Biochemist: The target is a polyketide cyclase from Micrococcales, with this sequence: MAATIWATRRSCRATGAAAPEVVWERYSTPTRWTQWAPHLTGVQASTPVIRAGTTGTVTALHVVRARFVVAEVDEAARSWSWTVRTGPVRLHLEHTVTGARDGGTSTGLSVEGPGLVVAAYLPIAARALQRLVTP

The starting nanobody, numbered sequentially rather than by an antibody scheme, is: QVQLVESGGGLVQSGDSLRLSCTASGRDVDFAFMGWYRQAPGKRRELVADILGVTLPYYADSVKGRFTISRDNTKDTVYLQMNSLKPEDTAVYYCNAEDFVDGEEYWGKGTQVTVSS

A model of the two together, with the target as the first chain:
Amino acid sequence: MAATIWATRRSCRATGAAAPEVVWERYSTPTRWTQWAPHLTGVQASTPVIRAGTTGTVTALHVVRARFVVAEVDEAARSWSWTVRTGPVRLHLEHTVTGARDGGTSTGLSVEGPGLVVAAYLPIAARALQRLVTP
Amino acid sequence: QVQLVESGGGLVQSGDSLRLSCTASGRDVDFAFMGWYRQAPGKRRELVADILGVTLPYYADSVKGRFTISRDNTKDTVYLQMNSLKPEDTAVYYCNAEDFVDGEEYWGKGTQVTVSS
């Protein structure tokens, strides 16, 4: 079975000086997403703070609209996951937040989806994560 | 254990309407997306329309303005109203649903829609 040729999982990580609770607030509050992810130009969500089942839309670069549903949110572990769909294309994303030295944060992202889409997305996501962990 | 059952297909003439329905059954069914794909002979299966929850639809360009997707309040039945049908809409239409907890996809067995000139 060539299942790996149809779906790809890639990861990236960023470390910075922002405190873990600040980074978590930035992740868990959809209206804040446009502040650290500049490629996102619009966000609407069914709840002000993410939880399992939160739905909504994001707009990238004023033109690409995607629908999303939050799958899991673990407040204690500071991890969450969600599925994002634009037309027939689906991505599944998993985020983690851990402490780093001197009170900073290391955040991880794992993305699963079509290989070309994941490859195009990951550099954009990596830049956004670096902003996310900046004070 | 989860079953998706389609109904409403058939043979119609160009310009006619059809309404497809799909009902999910099975314990602990909680779908984020429900919708419809279609496949004509010799062609790839393509997304026609889907809906997230009951308020966030998507339509392929080829059906916009002619097809309307909706989902009942219990979220276990999805409908596709197909107006102004064309011969190129001829295909097997498959119900599709995605569980939001684990991302698992489910498919119906399909219902034939044939549109004659």

Structural biologist: All structures and binding outcomes here are computed predictions, and none has been measured.

Biochemist: True or false: Leu56Gly with Tyr58Phe, in the binder's CDR2, would cost it some binding.

Structural biologist: True, the predicted loss is large. In the starting design, Leu56 rests against target Gly56 and Thr57, its backbone hydrogen-bonding to Arg67, while Tyr58 lies against target Gly87. The variant has no reliable pose. Glycine removes a side chain and loosens the backbone, and phenylalanine drops a hydroxyl; either could matter.

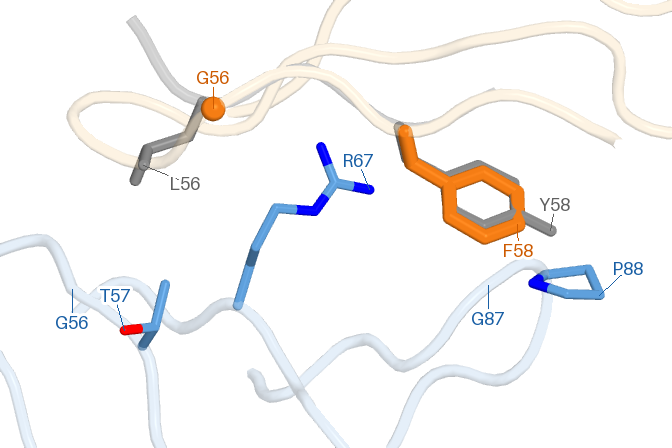
Leu56Gly and Tyr58Phe overlaid on the earlier pose near target Gly56, Thr57, Arg67 and Gly87, with old side chains gray, new ones orange and target residues blue. Here and below, any dashes link polar atoms that lie close in one sampled model; a bond that most other predictions lack is treated as absent in the text.

Biochemist: How do Leu52Thr and Tyr58Arg together compare with the parent sequence, meaning the best design so far?

Structural biologist: They probably underperform it badly, and the model cannot place the binder with confidence. Leu52, also in CDR2, normally leans on target Thr55. Threonine is shorter and more polar, while arginine at 58 brings positive charge toward an arginine-rich surface. Their effects can't be separated.

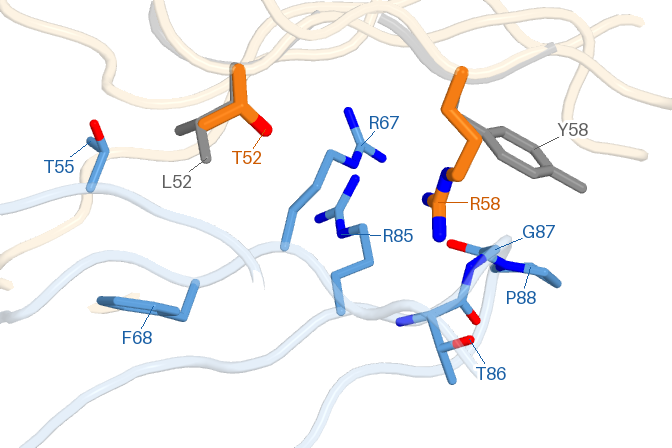
Leu52Thr and Tyr58Arg overlaid on the earlier pose near target Thr55, Arg67, Arg85 and Gly87.

Biochemist: Is a design with Leu56Met and Tyr58Met a stronger or weaker binder?

Structural biologist: Much weaker, by prediction, with no dependable pose. Methionine is hydrophobic but flexible, so it may be a poor stand-in for the branched leucine against target Thr57, the flat ring against Gly87, or both.

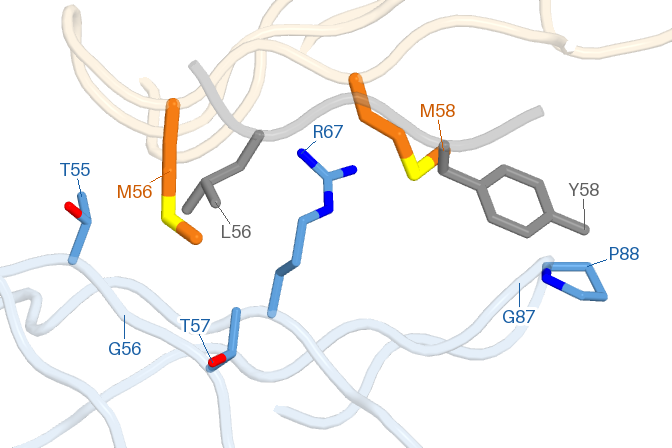
Leu56Met and Tyr58Met with target Gly56, Thr57, Arg67 and Gly87.

Biochemist: Is it correct to say that Tyr58Leu with Gly103Asp outperforms the parent sequence?

Structural biologist: Incorrect; it is predicted to fall far behind, and its placement is uncertain. Leucine removes the ring from target Gly87. Gly103, in CDR3, only grazes target Arg90, and although aspartate could complement that charge, it also restricts the loop. Every design that changes Tyr58 has another substitution too, so the case for tyrosine is suggestive.

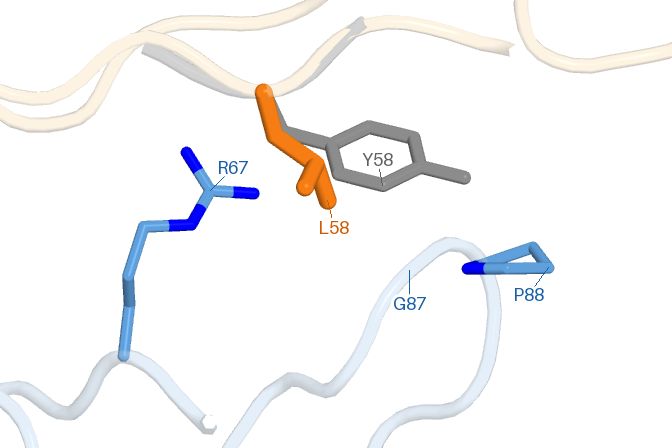
Tyr58Leu overlaid on the earlier pose near target Arg67, Gly87 and Pro88.

Biochemist: True or false: Phe33Ile with Val101Ile would weaken binding.

Structural biologist: True, modelled binding drops, and no trustworthy pose emerges. Phe33, in CDR1, sits against target Arg67 and Arg85, whereas Val101, in CDR3, just brushes target Ala71. Aromatic rings pair well with arginine's flat, charged end, so I suspect the missing ring, though this pair doesn't isolate it.

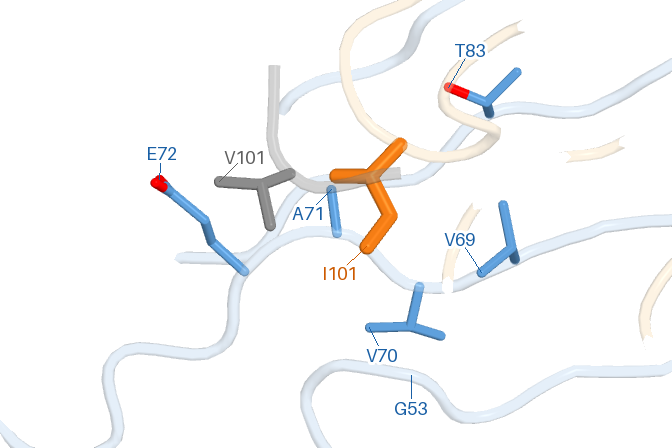
Val101Ile overlaid on the earlier pose near target Val69, Ala71 and Glu72.

Biochemist: How would you evaluate Leu52Asn on its own?

Structural biologist: It probably does far worse than the parent sequence. The leucine's contact with target Thr55 gives way to an unresolved binding mode. Asparagine is similar in size but polar, suggesting that this spot needs a nonpolar surface.

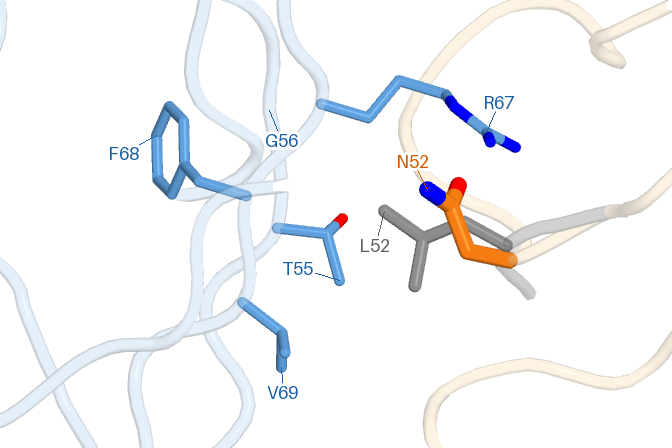
Leu52Asn overlaid on the earlier pose near target Thr55, Arg67 and Val69.

Biochemist: Does Phe33Leu make a stronger or weaker binder?

Structural biologist: Weaker, in the prediction. Leucine hardly reaches target Arg67 and Arg85, and the binder shifts. Its Phe100 picks up target Arg67, Phe68 and Thr83, but its Asp50 loses a salt bridge to Arg85, Leu47 leaves Pro88, and Tyr58 leaves Gly87. I infer that the ring at 33 helps seat the whole interface, which also fits the isoleucine result.

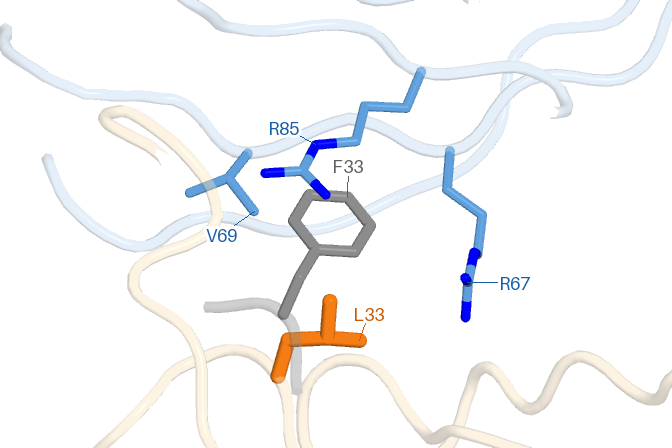
Phe33Leu with target Arg67, Val69 and Arg85.

Biochemist: Would it be correct to say that Leu52Tyr improves on the parent sequence?

Structural biologist: Incorrect; it is expected to bind far less well, and no convincing pose is found. Tyrosine may be too bulky for leucine's place beside target Thr55, or its hydroxyl may be unwelcome there.

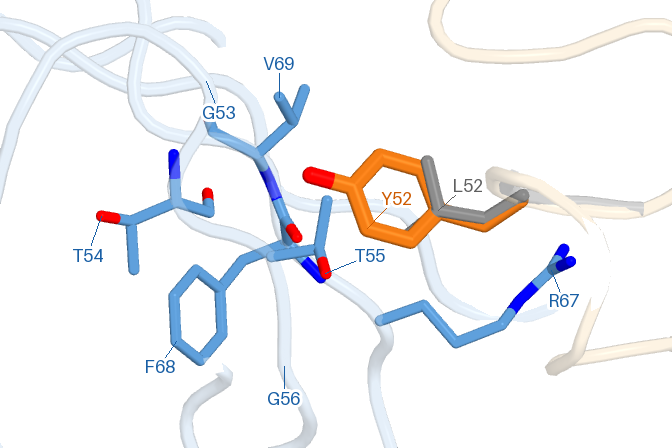
Leu52Tyr overlaid on the earlier pose near target Thr55, Arg67 and Val69.

Biochemist: True or false: Val101Arg would cost the binder some binding.

Structural biologist: False; it makes a large predicted gain and becomes the new parent sequence. The contacts don't explain why. Valine only skims target Ala71, and arginine makes no persistent contact with the target. A charged residue may suit an exposed position or alter the shape of CDR3, but that is conjecture.

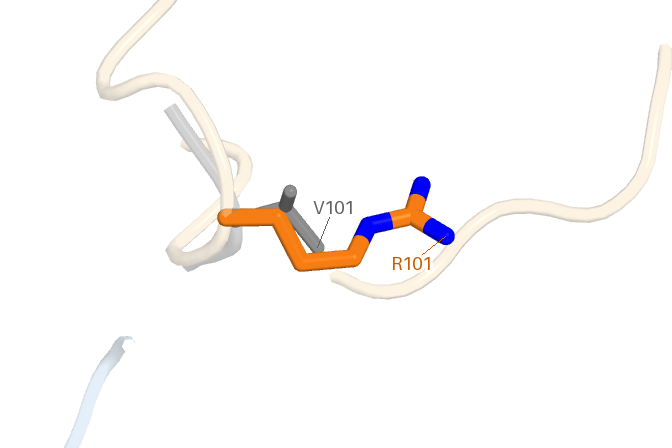
Val101Arg, with no target residue close enough to be drawn.

Biochemist: How does Ala32Val, in CDR1, compare with this new parent sequence?

Structural biologist: It probably underperforms by a wide margin. Alanine and valine both touch target Val69, so the contacts alone don't account for it. The branched side chain may crowd a close fit or disturb neighbouring binder residue Phe33.

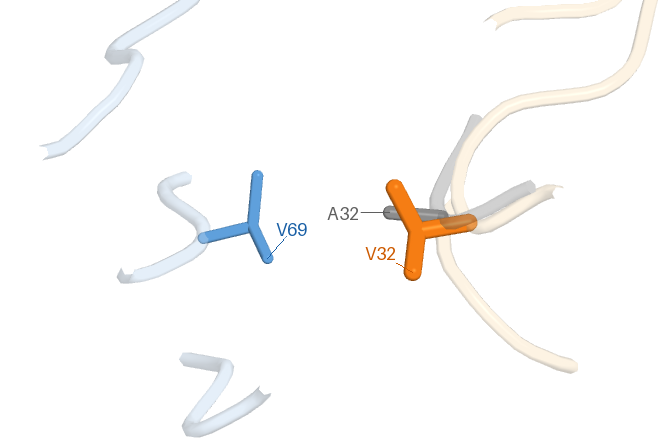
Ala32Val with target Val69.

Biochemist: Is Pro57Trp with Glu105Asp stronger or weaker?

Structural biologist: Neither; it is predicted to be about on par, and the parent sequence stays. At CDR2 position 57, tryptophan makes only glancing contact with target Arg67, as proline does. In CDR3, the shorter Asp105 keeps glutamate's salt bridge to target Arg90 but no longer nestles against it. Preserving the charge pair may be enough.

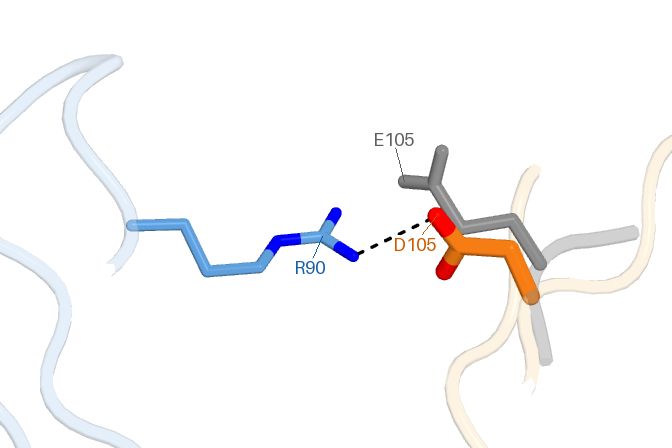
Glu105Asp with target Arg90.

Biochemist: Is it correct that Asp50Glu outperforms the parent sequence?

Structural biologist: Incorrect; the computed result is far poorer, with no settled pose. Asp50, at the base of CDR2, forms salt bridges with target Arg67 and Arg85. Glutamate keeps the charge but is a methylene longer, which probably puts the carboxylate out of register with those arginines.

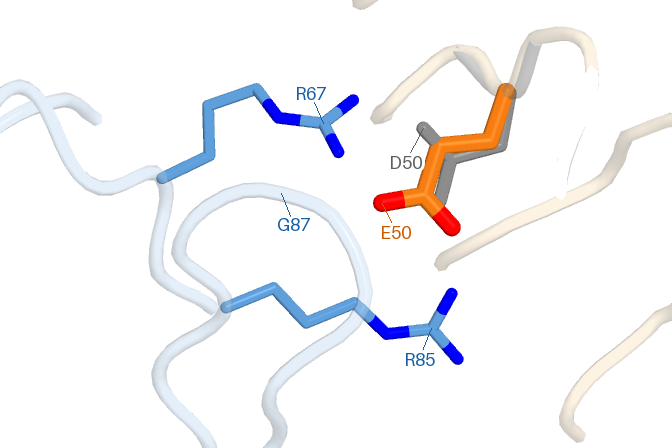
Asp50Glu overlaid on the earlier pose near target Arg67, Arg85 and Gly87.

Biochemist: True or false: Asp50Asn would give up binding.

Structural biologist: True, a great deal is predicted to be lost, and the pose is again uncertain. Asparagine keeps roughly the shape of aspartate but cannot form salt bridges with target Arg67 and Arg85. Taken with glutamate, this suggests that the position needs both negative charge and short reach.

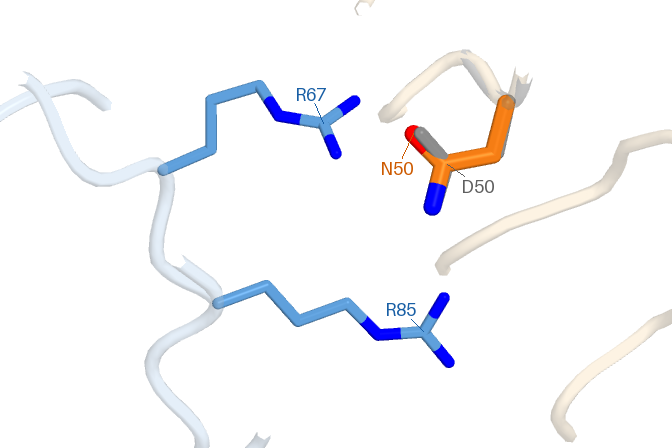
Asp50Asn overlaid on the earlier pose near target Arg67 and Arg85.

Biochemist: How do you rate Phe100Tyr with Glu105Asp?

Structural biologist: It probably outperforms the parent sequence, and both substitutions are carried forward. Tyr100, in CDR3, covers the same target patch as phenylalanine: Ala52, Gly53, Val69 and Ala71. Asp105 retains the salt bridge to target Arg90, and binder Asn96 gains a hydrogen bond to that arginine. Glu105Asp makes little difference alongside Pro57Trp, which hints at a role for tyrosine, but neither substitution is tested alone.

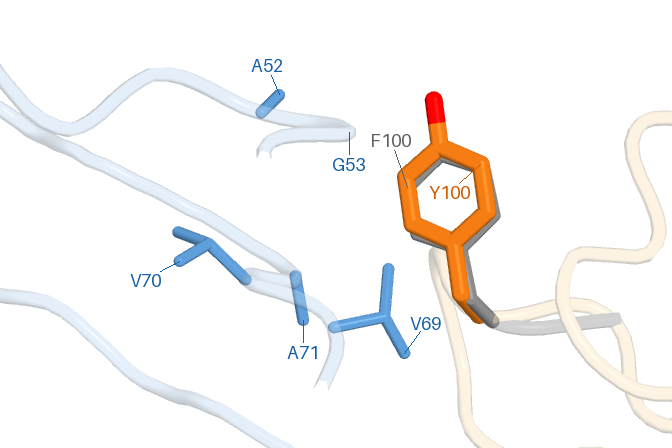
Phe100Tyr with target Ala52, Gly53, Val69 and Ala71.

Biochemist: Is Tyr100Gly stronger or weaker than that design?

Structural biologist: Weaker, according to the model. Glycine gives up the ring's packing and only brushes target Val69, Val70 and Ala71. This patch of small, nonpolar residues seems to reward a broad side chain lying across it, and glycine may also slacken the loop.

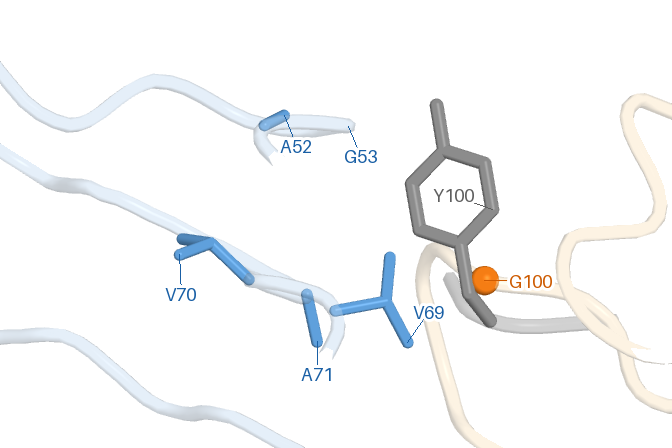
Tyr100Gly with target Ala52, Gly53, Val69, Val70 and Ala71.

Biochemist: Is it correct to say that Leu52Phe beats the parent sequence?

Structural biologist: Incorrect; predicted binding falls sharply, with no credible pose. In the current parent sequence, Leu52 fits against target Thr55 and Arg67. Phenylalanine fares poorly even without tyrosine's hydroxyl, so bulk or shape is the likelier problem for both rings. Given the asparagine and threonine designs, the site appears to want leucine's size as well as its hydrophobicity.

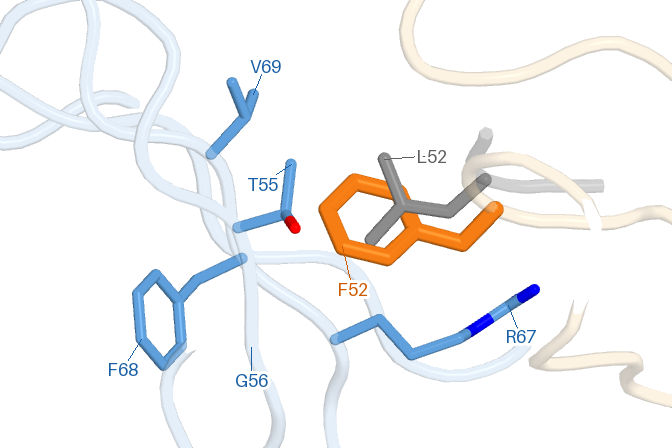
Leu52Phe overlaid on the earlier pose near target Thr55, Arg67 and Val69.

Biochemist: True or false: Leu56Asp with Glu98Thr would cost some binding.

Structural biologist: False; predicted binding is about the same, and the parent sequence is kept. Asp56 loses leucine's contact with target Thr57 but still rests against Arg67 and keeps the backbone hydrogen bond, which needs no particular side chain. In CDR3, Thr98 replaces glutamate's salt bridge to target Arg85 with a hydrogen bond. Both positions look adaptable, although one substitution could be offsetting the other.

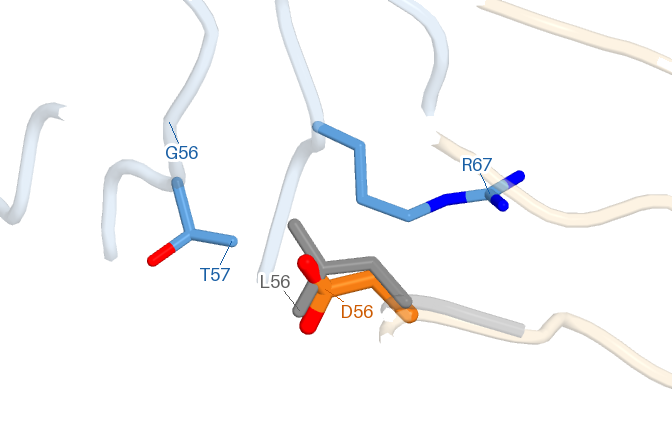
Leu56Asp with target Gly56, Thr57 and Arg67.

Biochemist: Which design is best overall?

Structural biologist: The one carrying Phe100Tyr, Val101Arg and Glu105Asp. It is predicted to bind far better than the starting nanobody, with a confidently modelled interface. Its sequence is: QVQLVESGGGLVQSGDSLRLSCTASGRDVDFAFMGWYRQAPGKRRELVADILGVTLPYYADSVKGRFTISRDNTKDTVYLQMNSLKPEDTAVYYCNAEDYRDGEDYWGKGTQVTVSS

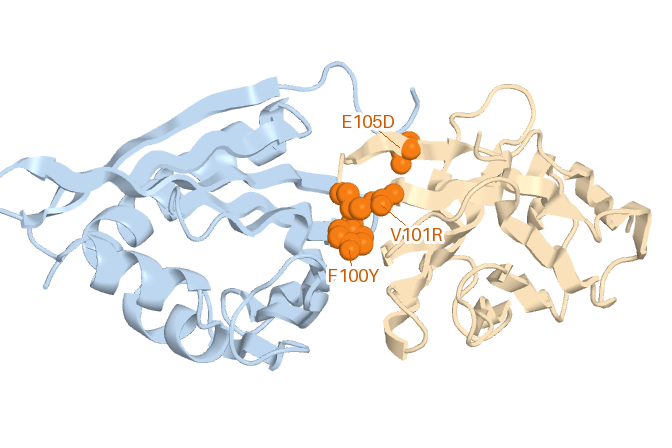
The final complex, with the target pale blue, the binder pale orange and the side chains that differ from the start as orange spheres.

Biochemist: What does this target want from a binder?

Structural biologist: The predictions favor acidic and aromatic partners for the arginines on its strands. Binder Asp50 pairs with target Arg67 and Arg85, while Phe33 lies against them. Glu98 also engages Arg85, though threonine is tolerated alongside Asp56. Target Arg90 takes a salt bridge from binder Asp105 and hydrogen bonds from Asn96 and framework Tyr37.

Around these, the predictions favor closely fitted packing: a small Ala32 against target Val69, Leu52 against Thr55, and a ring at 100 over Ala52, Gly53, Val69 and Ala71. Binder Tyr58 and framework Leu47 meet the target's Gly87 and Pro88 loop, and the backbone at binder position 56 holds Arg67. Arginine at 101 is strongly favored, for reasons the contacts don't reveal.

They argue against lengthening or neutralizing Asp50, enlarging Ala32, removing the rings at 33 or 100, and putting polar or aromatic residues at 52. Replacing Tyr58 also looks risky, though that evidence comes only from paired substitutions.